Side-chain replacements in an antibody Fv modelled against adenosylmethionine decarboxylase

Target, adenosylmethionine decarboxylase from Actinomycetes (possibly one domain): MIHAVYDMTGCDLATLSGEQLMAAMRDTALLLGCTIRTQLIEPFQPHGATCVLVLAESHILVSTWPESGLAHLDVFTCRADVDPDEAIGPLLAALGGQVRNAQRVPRLAPE

Starting Fv: VH: QITLKESGPTLVKPTQTLTLTCTVSGFDLAKFFIHWIRQPPGKALEWLGVIFGPTSIRYNAAFMSRLTITKDNSKNQVVLTMNNMDPVDTATYYCARVEILIGDFAYWGQGTLVTVSS VL: DIQMTQSPSSLSASVGDRVTITCKASQDILEILAWYQQKPGKAPKLLIYDASKRFTGVPDRFSGSGYGTDFTFTISSLQPEDIATYFCQQIVQIPWTFGQGTKLEIK

The predicted pose of the binder on its target:
């Protein structure tokens, strides 16, 4: 199981709504081949949001800070047939910035 | 201007392999999913699969044993290959792209009718 | 697979009429449903996404509603150029699936 995290800077977030961000997150879910279970958009004041996409065997989480052009991406998946770096491609295109940090944390699988 | 166009043979014999090419323009193909969808005459659309990159491909399980999708970003092309064609595979074949900020098919090729005659 | 079932399969109406089409999903798809218009010999056009939101350039007479498994598409005042087949789609689970379509004709 892989937990991939990404920091993005220089993102174009001024006109990106939580709903538009969620649509881009669903593209990552498509590539992961996972069924969508729940989606949650929690907006920040005055701008930005935390968006959570709960999948049958995975999750995707994105938090945005438009004033800083910063986004945090979190992809947790048990799917071994897709590289998380490729799965987030459409999401990176929607955010428009550069990946500054990336880490992968292997997680113990349930017995 | 975003465009997609399907090209390939319009007549295929049973058991032959179909190869269709989707040629795109107006966007960076490397950054987008391309889907293949078909529509048998008078019937519902059927989603065949999607490609983003070499390890980023999903197929409809009903077709995956005979379906291959490949992508050449330098040529702006996505290629569908379907083996062992049968008359029931007669359909209009589309390539399509989602609108990223929506997630639904905003951009379609004009479609190409492929007839499989016995 | 998630089955998408539309009603009715065909419909005749007069210009100015209110037209309603329904779509039922075999399992919960939240609000993640699209509606398309397809004219004969043409590729589909996206009209409605997220069950109720109009795509860019889509006239106000087109609307949608629903959540979960039951969805409705409405044309508030039918126009001659609205002759087409209309169908729904889910993107919650692969394979992405489409309704069988509703063929709309003008009397």
């Amino acid at each position: 199981m892989i937990h991939a995290v990404y920091d993005m800077t220089g993102c174009d977030l001024a006109t990106l709504s939580g709903e538009q961000l969620m649509a881009a997150m669903r593209d990552t879910a498509l590539l992961l081949g996972c069924t969508i279970r729940t989606q949650l958009i929690e907006p920040f004041q005055p701008h930005g949001a935390t968006c959570v996409l709960v999948l049958a065997e995975s999750h995707i989480l994105v938090s945005t800070w438009p004033e800083s052009g910063l986004a945090h991406l979190d992809v947790f998946t048990c799917r071994a047939d897709v590289d998380p770096d490729e799965a987030i491609g459409p999401l990176l295109a929607a955010l428009g910035g550069q990946v500054r940090n990336a880490q992968r944390v292997p997680r113990l699988a349930p017995e | 201007q975003i465009t997609l166009k399907e090209s390939g043979p319009t007549l295929v014999k049973p058991t032959q392999t179909l190869t269709l090419t989707c040629t795109v323009s107006g966007f960076d193909l490397a950054k987008f999913f391309i889907h293949w969808i078909r529509q048998p005459p008078g019937k519902a659309l059927e989603w065949l699969g999607v490609i983003f990159g070499p390890t980023s491909i999903r197929y409809n399980a009903a077709f995956m044993s005979r379906l291959t999708i490949t992508k050449d970003n330098s040529k702006n092309q996505v290629v569908l290959t379907m083996n062992n064609m049968d008359p029931v595979d007669t359909a209009t074949y589309y390539c399509a792209r989602v609108e990223i900020l929506i997630g639904d098919f905003a951009y379609w090729g004009q479609g190409t009718l492929v007839t499989v005659s016995s | 697979d998630i089955q998408m079932t539309q009603s009715p399969s065909s419909l005749s109406a007069s210009v100015g009429d209110r037209v309603t089409i329904t779509c039922k999903a075999s399992q919960d798809i939240l609000e993640i449903l699209a509606w398309y218009q397809q004219k004969p010999g043409k590729a589909p056009k996206l009209l409605i996404y997220d069950a109720s939101k109009r795509f860019t350039g889509v006239p106000d007479r087109f609307s949608g509603s629903g959540y979960g498994t039951d969805f409705t598409f409405t044309i508030s005042s039918l126009q001659p150029e609205d002759i087409a087949t209309y169908f729904c789609q889910q993107i919650v689970q692969i394979p992405w699936t489409f309704g069988q379509g509703t063929k709309l004709e003008i009397k």

The site centres on a hydrophobic patch formed by target Leu30, Leu31 and Pro90 on two helices. The heavy chain covers this patch and reaches the target's acidic Asp81 and Glu86, while the light chain meets target Arg26 and the segment from Thr35 to Gln39. All structures and binding outcomes here come from computation rather than experiment.

Antibody residues are marked heavy or light, and unmarked residues belong to the target. Numbering is sequential along each chain. Each candidate is built on and compared with the template, the best design so far.

1. Heavy Thr55→Asp and light Glu31→His replace residues that hydrogen-bond to Glu86 and Gln39, respectively. The candidate ranks far lower than the template and cannot be placed reliably on the target. Repulsion between the new aspartate and Glu86 is plausible, but the two replacements cannot be judged separately.

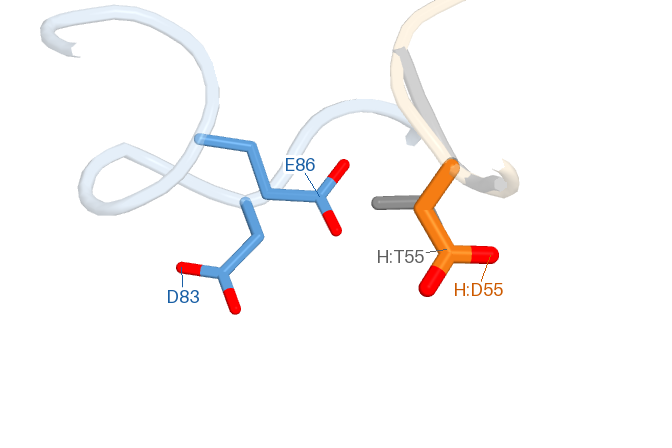
Heavy Thr55→Asp near Asp83 and Glu86, with the candidate laid onto the template's pose (old side chain gray, new orange, target residues blue). Dashes in these pictures mark polar contacts in a single prediction; some don't hold up in repeat predictions, and the text doesn't count them.

2. Heavy Ile100→Val shortens a CDR-H3 residue resting on Ala94, and light Ile32→Met alters one packed against Arg26, Ile36 and Gln39. Together they are predicted to weaken binding greatly. No dependable pose emerges. Flexible methionine may fit less well than branched isoleucine, although its effect is not isolated.

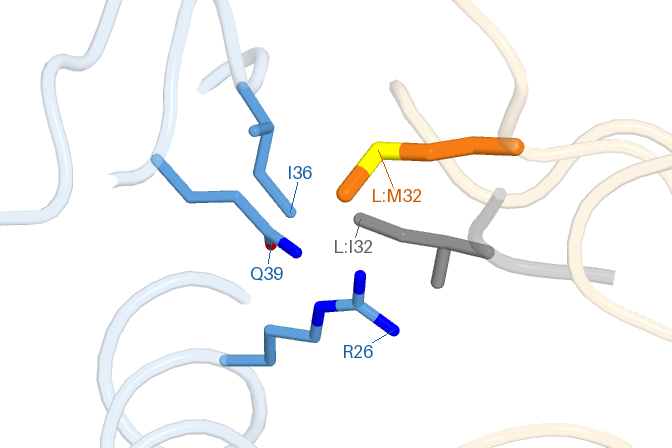
Light Ile32→Met beside Arg26, Ile36 and Gln39.

3. Heavy Arg58→Thr accompanies light Gln93→Asn. The arginine forms a salt bridge with Asp81, hydrogen-bonds to the backbone of Leu31 and Leu32, and lies against Leu31 and Gly33. The glutamine hydrogen-bonds to Thr35. This candidate underperforms in silico. Its placement is uncertain, perhaps because the shorter side chains cannot reach those partners.

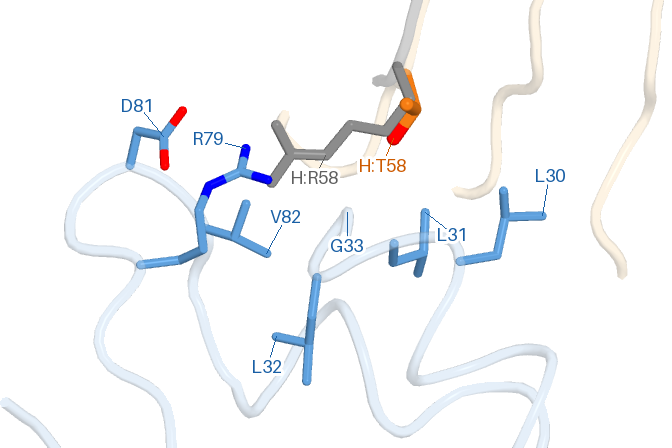
Heavy Arg58→Thr with Leu31, Leu32, Gly33, Arg79 and Asp81.

4. Heavy Thr55→Tyr, made alone, puts an aromatic ring where threonine hydrogen-bonds to Glu86. The result is expected to be a weaker binder. Its contacts cannot be assigned with confidence, but together with candidate 1 it suggests that a small, neutral side chain suits this acidic edge.

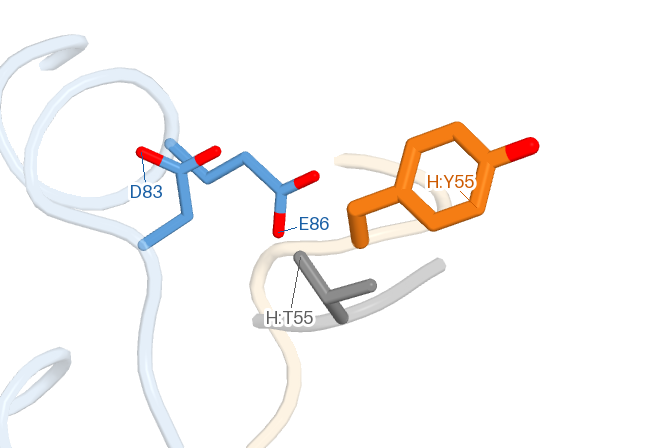
Heavy Thr55→Tyr beside Asp83 and Glu86.

5. Heavy Gly53→Asn changes a residue with no consistent target contact, while light Val92→Trp changes one that packs against Ile36 and shares a backbone hydrogen bond with it. The pair is predicted to destabilize the complex severely. No reliable pose is available, and either the indole's bulk or the loss of glycine's flexibility could be responsible.

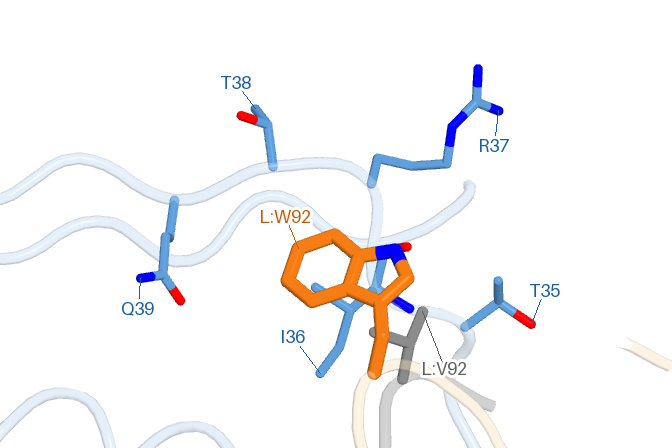
Light Val92→Trp along the target segment from Thr35 to Gln39.

6. Heavy Ile100→Gly removes the side chain that meets Ala94. The ranking is essentially unchanged, and the starting design remains the template. Glycine makes no steady contact and heavy Leu101 leaves Leu16 and Gln20, while heavy Thr55 gains packing with Glu86 and light Leu30 with Arg37. The isoleucine appears dispensable.

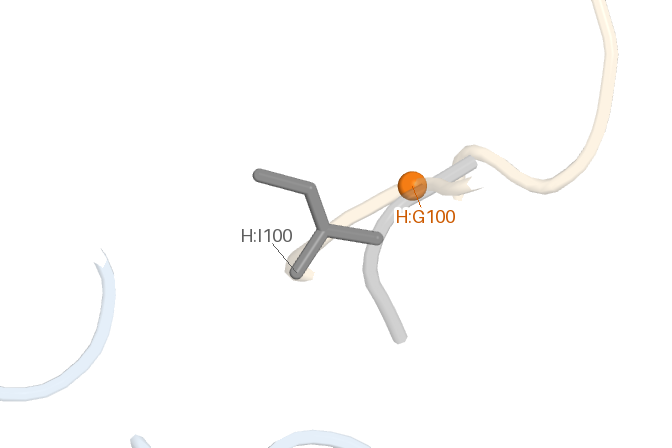
Heavy Ile100→Gly, with the template laid onto the candidate's pose and no target residue close enough to draw.

7. Heavy Phe33→Leu, in CDR-H1, replaces a ring lying against Asp27, Leu30, Leu31 and Pro90. The candidate outperforms the template in silico and takes its place. Leucine keeps all these partners except Leu30, and heavy Leu101 loses Leu16. Because no contacts are added, the benefit may come from an easier fit between the helices.

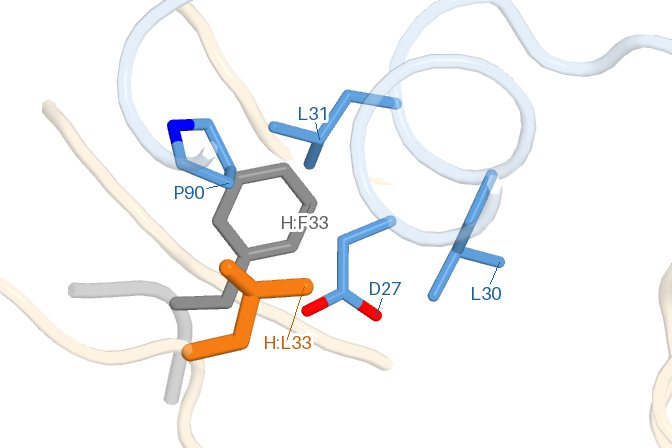
Heavy Phe33→Leu among Asp27, Leu30, Leu31 and Pro90.

8. Heavy Ile100→Phe enlarges a residue that now only grazes Gln20, Ala24, Asp27, Pro90 and Ala94. Predicted binding stays about the same, and isoleucine is retained. The ring packs against Leu16, Gln20 and Ala94, but light Ile32 loses Arg26, possibly offsetting any gain.

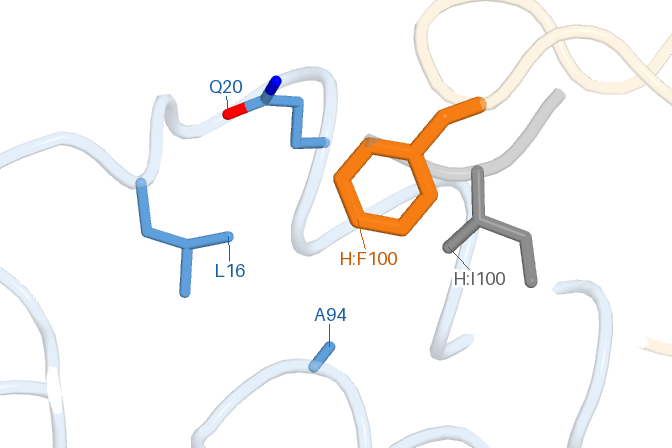
Heavy Ile100→Phe near Leu16, Gln20 and Ala94, with the template laid onto the candidate's pose.

9. Heavy Ser56→Ala removes the hydroxyl from a CDR-H2 residue that touches Leu31 and hydrogen-bonds to the Glu86 backbone. This replacement is predicted to strengthen binding and is carried forward. Alanine packs against both residues and hydrogen-bonds to Glu86 through its own backbone. A methyl group probably suits the neighbouring leucine better and costs less to bury than a hydroxyl.

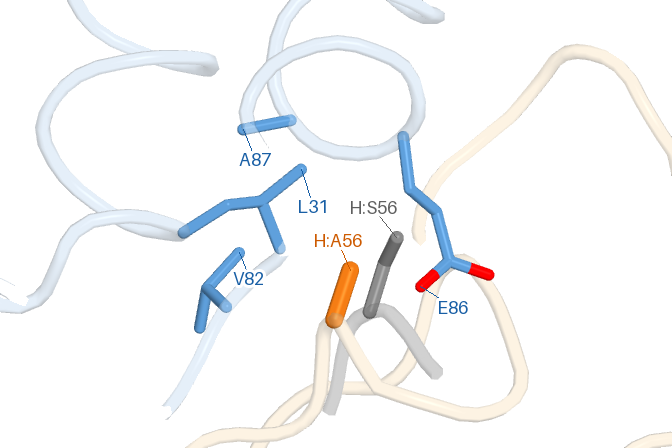
Heavy Ser56→Ala with Leu31, Val82, Glu86 and Ala87.

10. Light Ile32→Glu introduces a charge where isoleucine lies against Arg26, Ile36 and Gln39. The candidate ranks lower. Glutamate forms a salt bridge with Arg26 but gives up the packing. Although the heavy chain gains some contacts, heavy Thr55 and heavy Ala56 lose their backbone hydrogen bonds to Glu86. The ion pair apparently does not repay these losses.

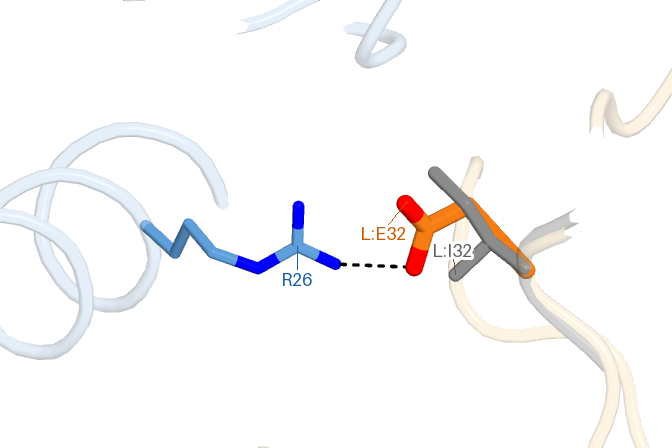
Light Ile32→Glu beside Arg26, with the template laid onto the candidate's pose.

11. Light Val92→Met lengthens the CDR-L3 residue paired with Ile36. A much weaker binder is expected. Methionine preserves both the backbone hydrogen bond and the packing, while heavy Ala56 loses its backbone bond to Glu86. The local contacts do not explain so large a drop.

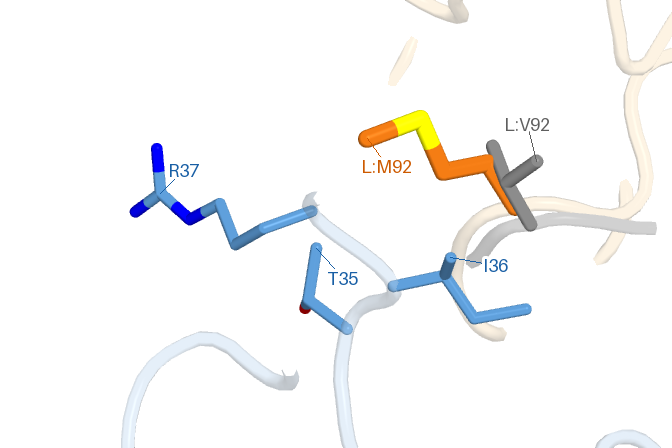
Light Val92→Met beside Thr35, Ile36 and Arg37.

12. Heavy Arg58→Tyr and light Asp50→Gln replace the salt-bridge partners of Asp81 and Arg26, respectively. The combination is predicted to destabilize the complex. Tyrosine rests on Gly33 and Arg79 without arginine's hydrogen bonds, and glutamine only brushes Glu19 and Arg26. The lost polar interactions seem to outweigh added packing on Leu30 and a new backbone bond from heavy Ile57 to Arg79.

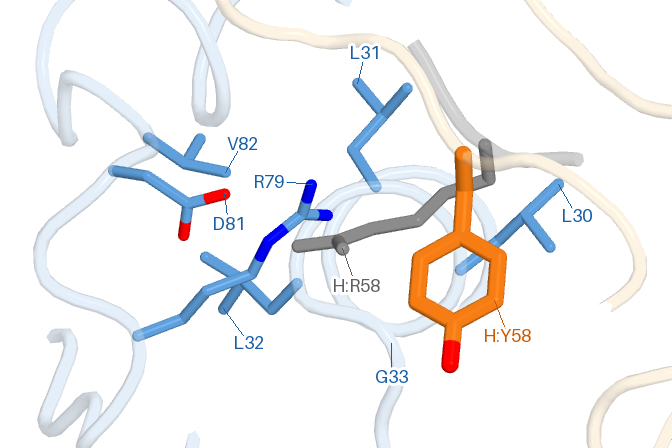
Heavy Arg58→Tyr with Leu31, Leu32, Gly33, Arg79 and Asp81.

13. Light Glu31→Asn exchanges the acid that hydrogen-bonds to Gln39 for a shorter, neutral amide. The candidate ranks higher and becomes the template. Asparagine scarcely reaches Gln39 in this model, so contacts do not account for the gain. A lower cost of shedding water is one possibility.

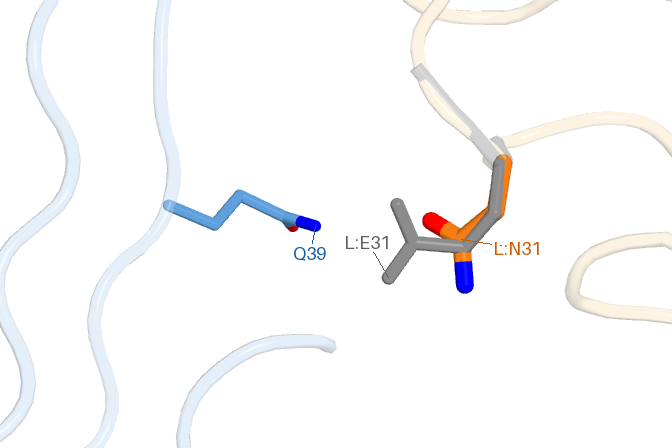
Light Glu31→Asn beside Gln39.

14. Light Val92→Ile adds one carbon to the side chain against Ile36. This candidate underperforms by a wide margin in silico. Both interactions with Ile36 persist, but heavy Ile100 loses Pro90, heavy Leu101 loses Leu16, and light Leu30 loses Thr38. As with methionine, extra bulk may shift the Fv and loosen contacts elsewhere.

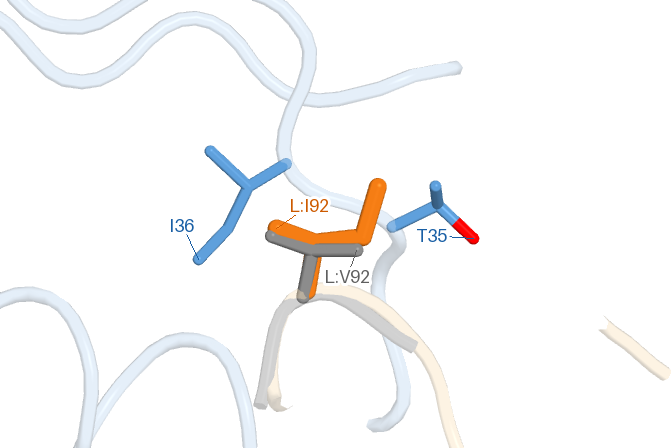
Light Val92→Ile beside Thr35 and Ile36.

15. Heavy Leu33→Val shortens the residue on Asp27, Leu31 and Pro90, and light Ile91→Trp enlarges one that merely skims Arg26 and Ile36. The pair is predicted to weaken binding sharply. Tryptophan packs against Arg26 and Ile36, but valine hardly reaches the central patch, and three CDR-H2 residues lose interactions with Glu86. Either an underfilled centre or wedging by the indole could explain this.

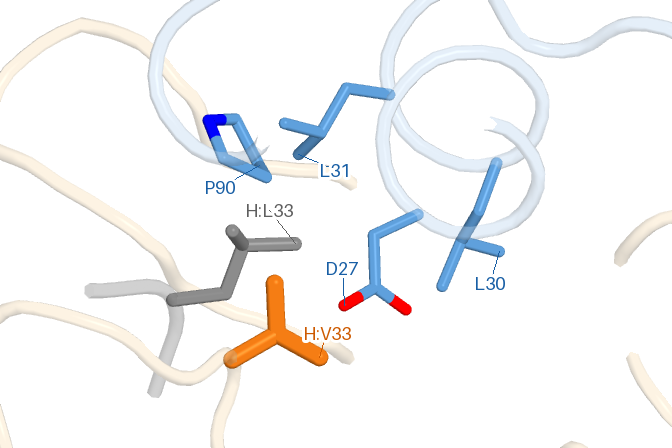
Heavy Leu33→Val among Asp27, Leu30, Leu31 and Pro90.

16. Heavy Ile100→Leu moves the branch point of a side chain now touching Pro90. The candidate ranks about level with the template and is not adopted. Leucine meets Ala93 and Ala94 instead, consistent with a tolerant position.

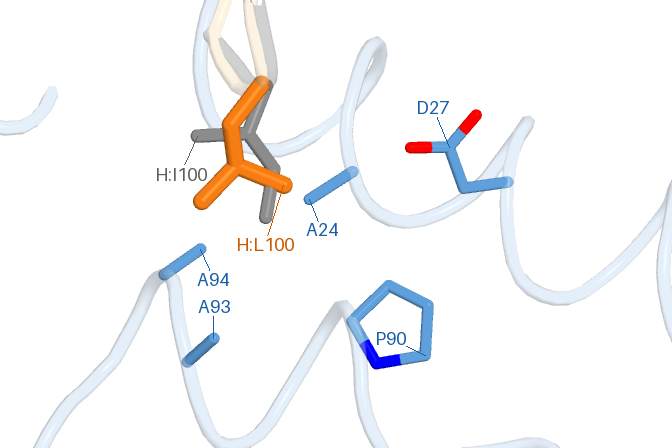
Heavy Ile100→Leu with Ala24, Asp27, Pro90, Ala93 and Ala94.

17. Heavy Lys31→Tyr alters a residue in marginal contact with Ala93. No appreciable change in binding is predicted, so lysine stays. Tyrosine only grazes Pro90 and Ala93, suggesting that the position is too peripheral to matter much.

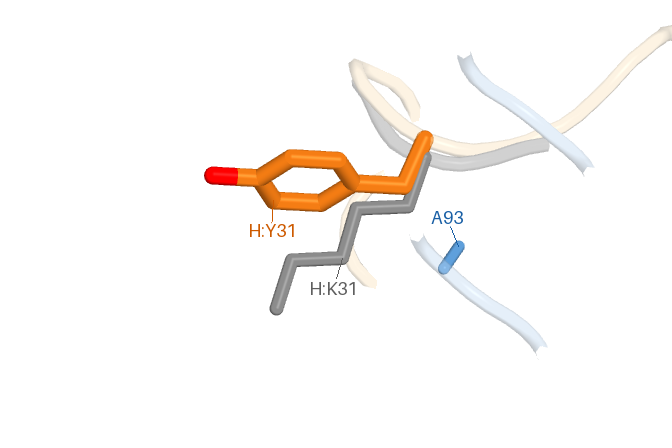
Heavy Lys31→Tyr beside Ala93.

18. Heavy Phe52→His changes a ring packed against Leu31, Glu86, Gly89 and Pro90, and heavy Asp104→Phe changes a residue without a steady partner. Together they are predicted to stabilize the complex, and both are kept. Histidine retains Leu31 and Gly89, the new phenylalanine brushes Arg26, and heavy Thr55 gains packing with Val82, Asp83 and Glu86. The smaller ring may let CDR-H2 settle closer, but neither replacement can be credited alone.

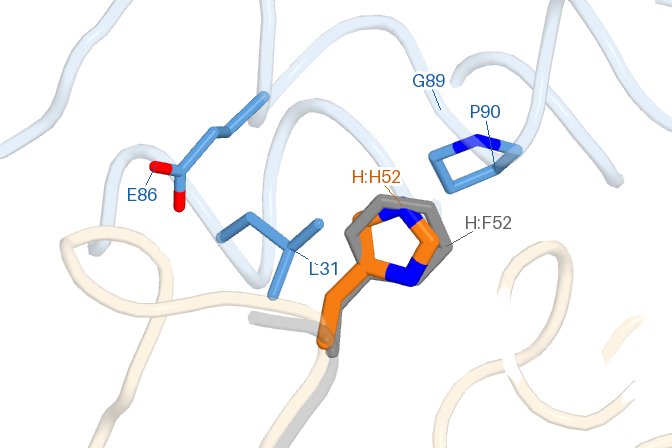
Heavy Phe52→His among Leu31, Glu86, Gly89 and Pro90.

Candidate 18 is the best overall and ranks far higher than the start, with a confidently predicted interface. It carries heavy Phe33→Leu, heavy Phe52→His, heavy Ser56→Ala, heavy Asp104→Phe and light Glu31→Asn.

Final Fv: VH: QITLKESGPTLVKPTQTLTLTCTVSGFDLAKFLIHWIRQPPGKALEWLGVIHGPTAIRYNAAFMSRLTITKDNSKNQVVLTMNNMDPVDTATYYCARVEILIGFFAYWGQGTLVTVSS VL: DIQMTQSPSSLSASVGDRVTITCKASQDILNILAWYQQKPGKAPKLLIYDASKRFTGVPDRFSGSGYGTDFTFTISSLQPEDIATYFCQQIVQIPWTFGQGTKLEIK

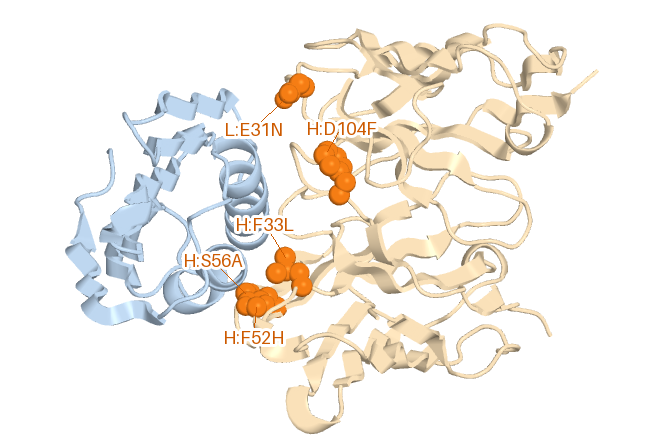
The final complex, with the target pale blue, the Fv pale orange and side chains that differ from the start as orange spheres.

On the target's hydrophobic patch, the predictions favor moderate nonpolar packing: leucine at heavy 33 and alanine at heavy 56, with heavy Val50 and light Trp96, neither of them varied, covering Leu30. At the acidic edge they favor a small, neutral threonine at heavy 55 and an arginine at heavy 58 that reaches Asp81 and the target backbone, though arginine is replaced only in paired changes. Histidine at heavy 52 and phenylalanine at heavy 104 are supported only together.

In the light chain, the predictions favor neutral asparagine at 31, which hydrogen-bonds to Gln39 in the final model, hydrophobic isoleucine at 32, and valine at 92 against Ile36. Light Asp50 retains its salt bridge with Arg26, although its contribution is not isolated. Heavy positions 31 and 100 tolerate the replacements tried without benefit. The models argue against enlarging light Val92, placing a bulky ring at heavy 55, trading the packing of light Ile32 for a charge, or giving up both salt bridges.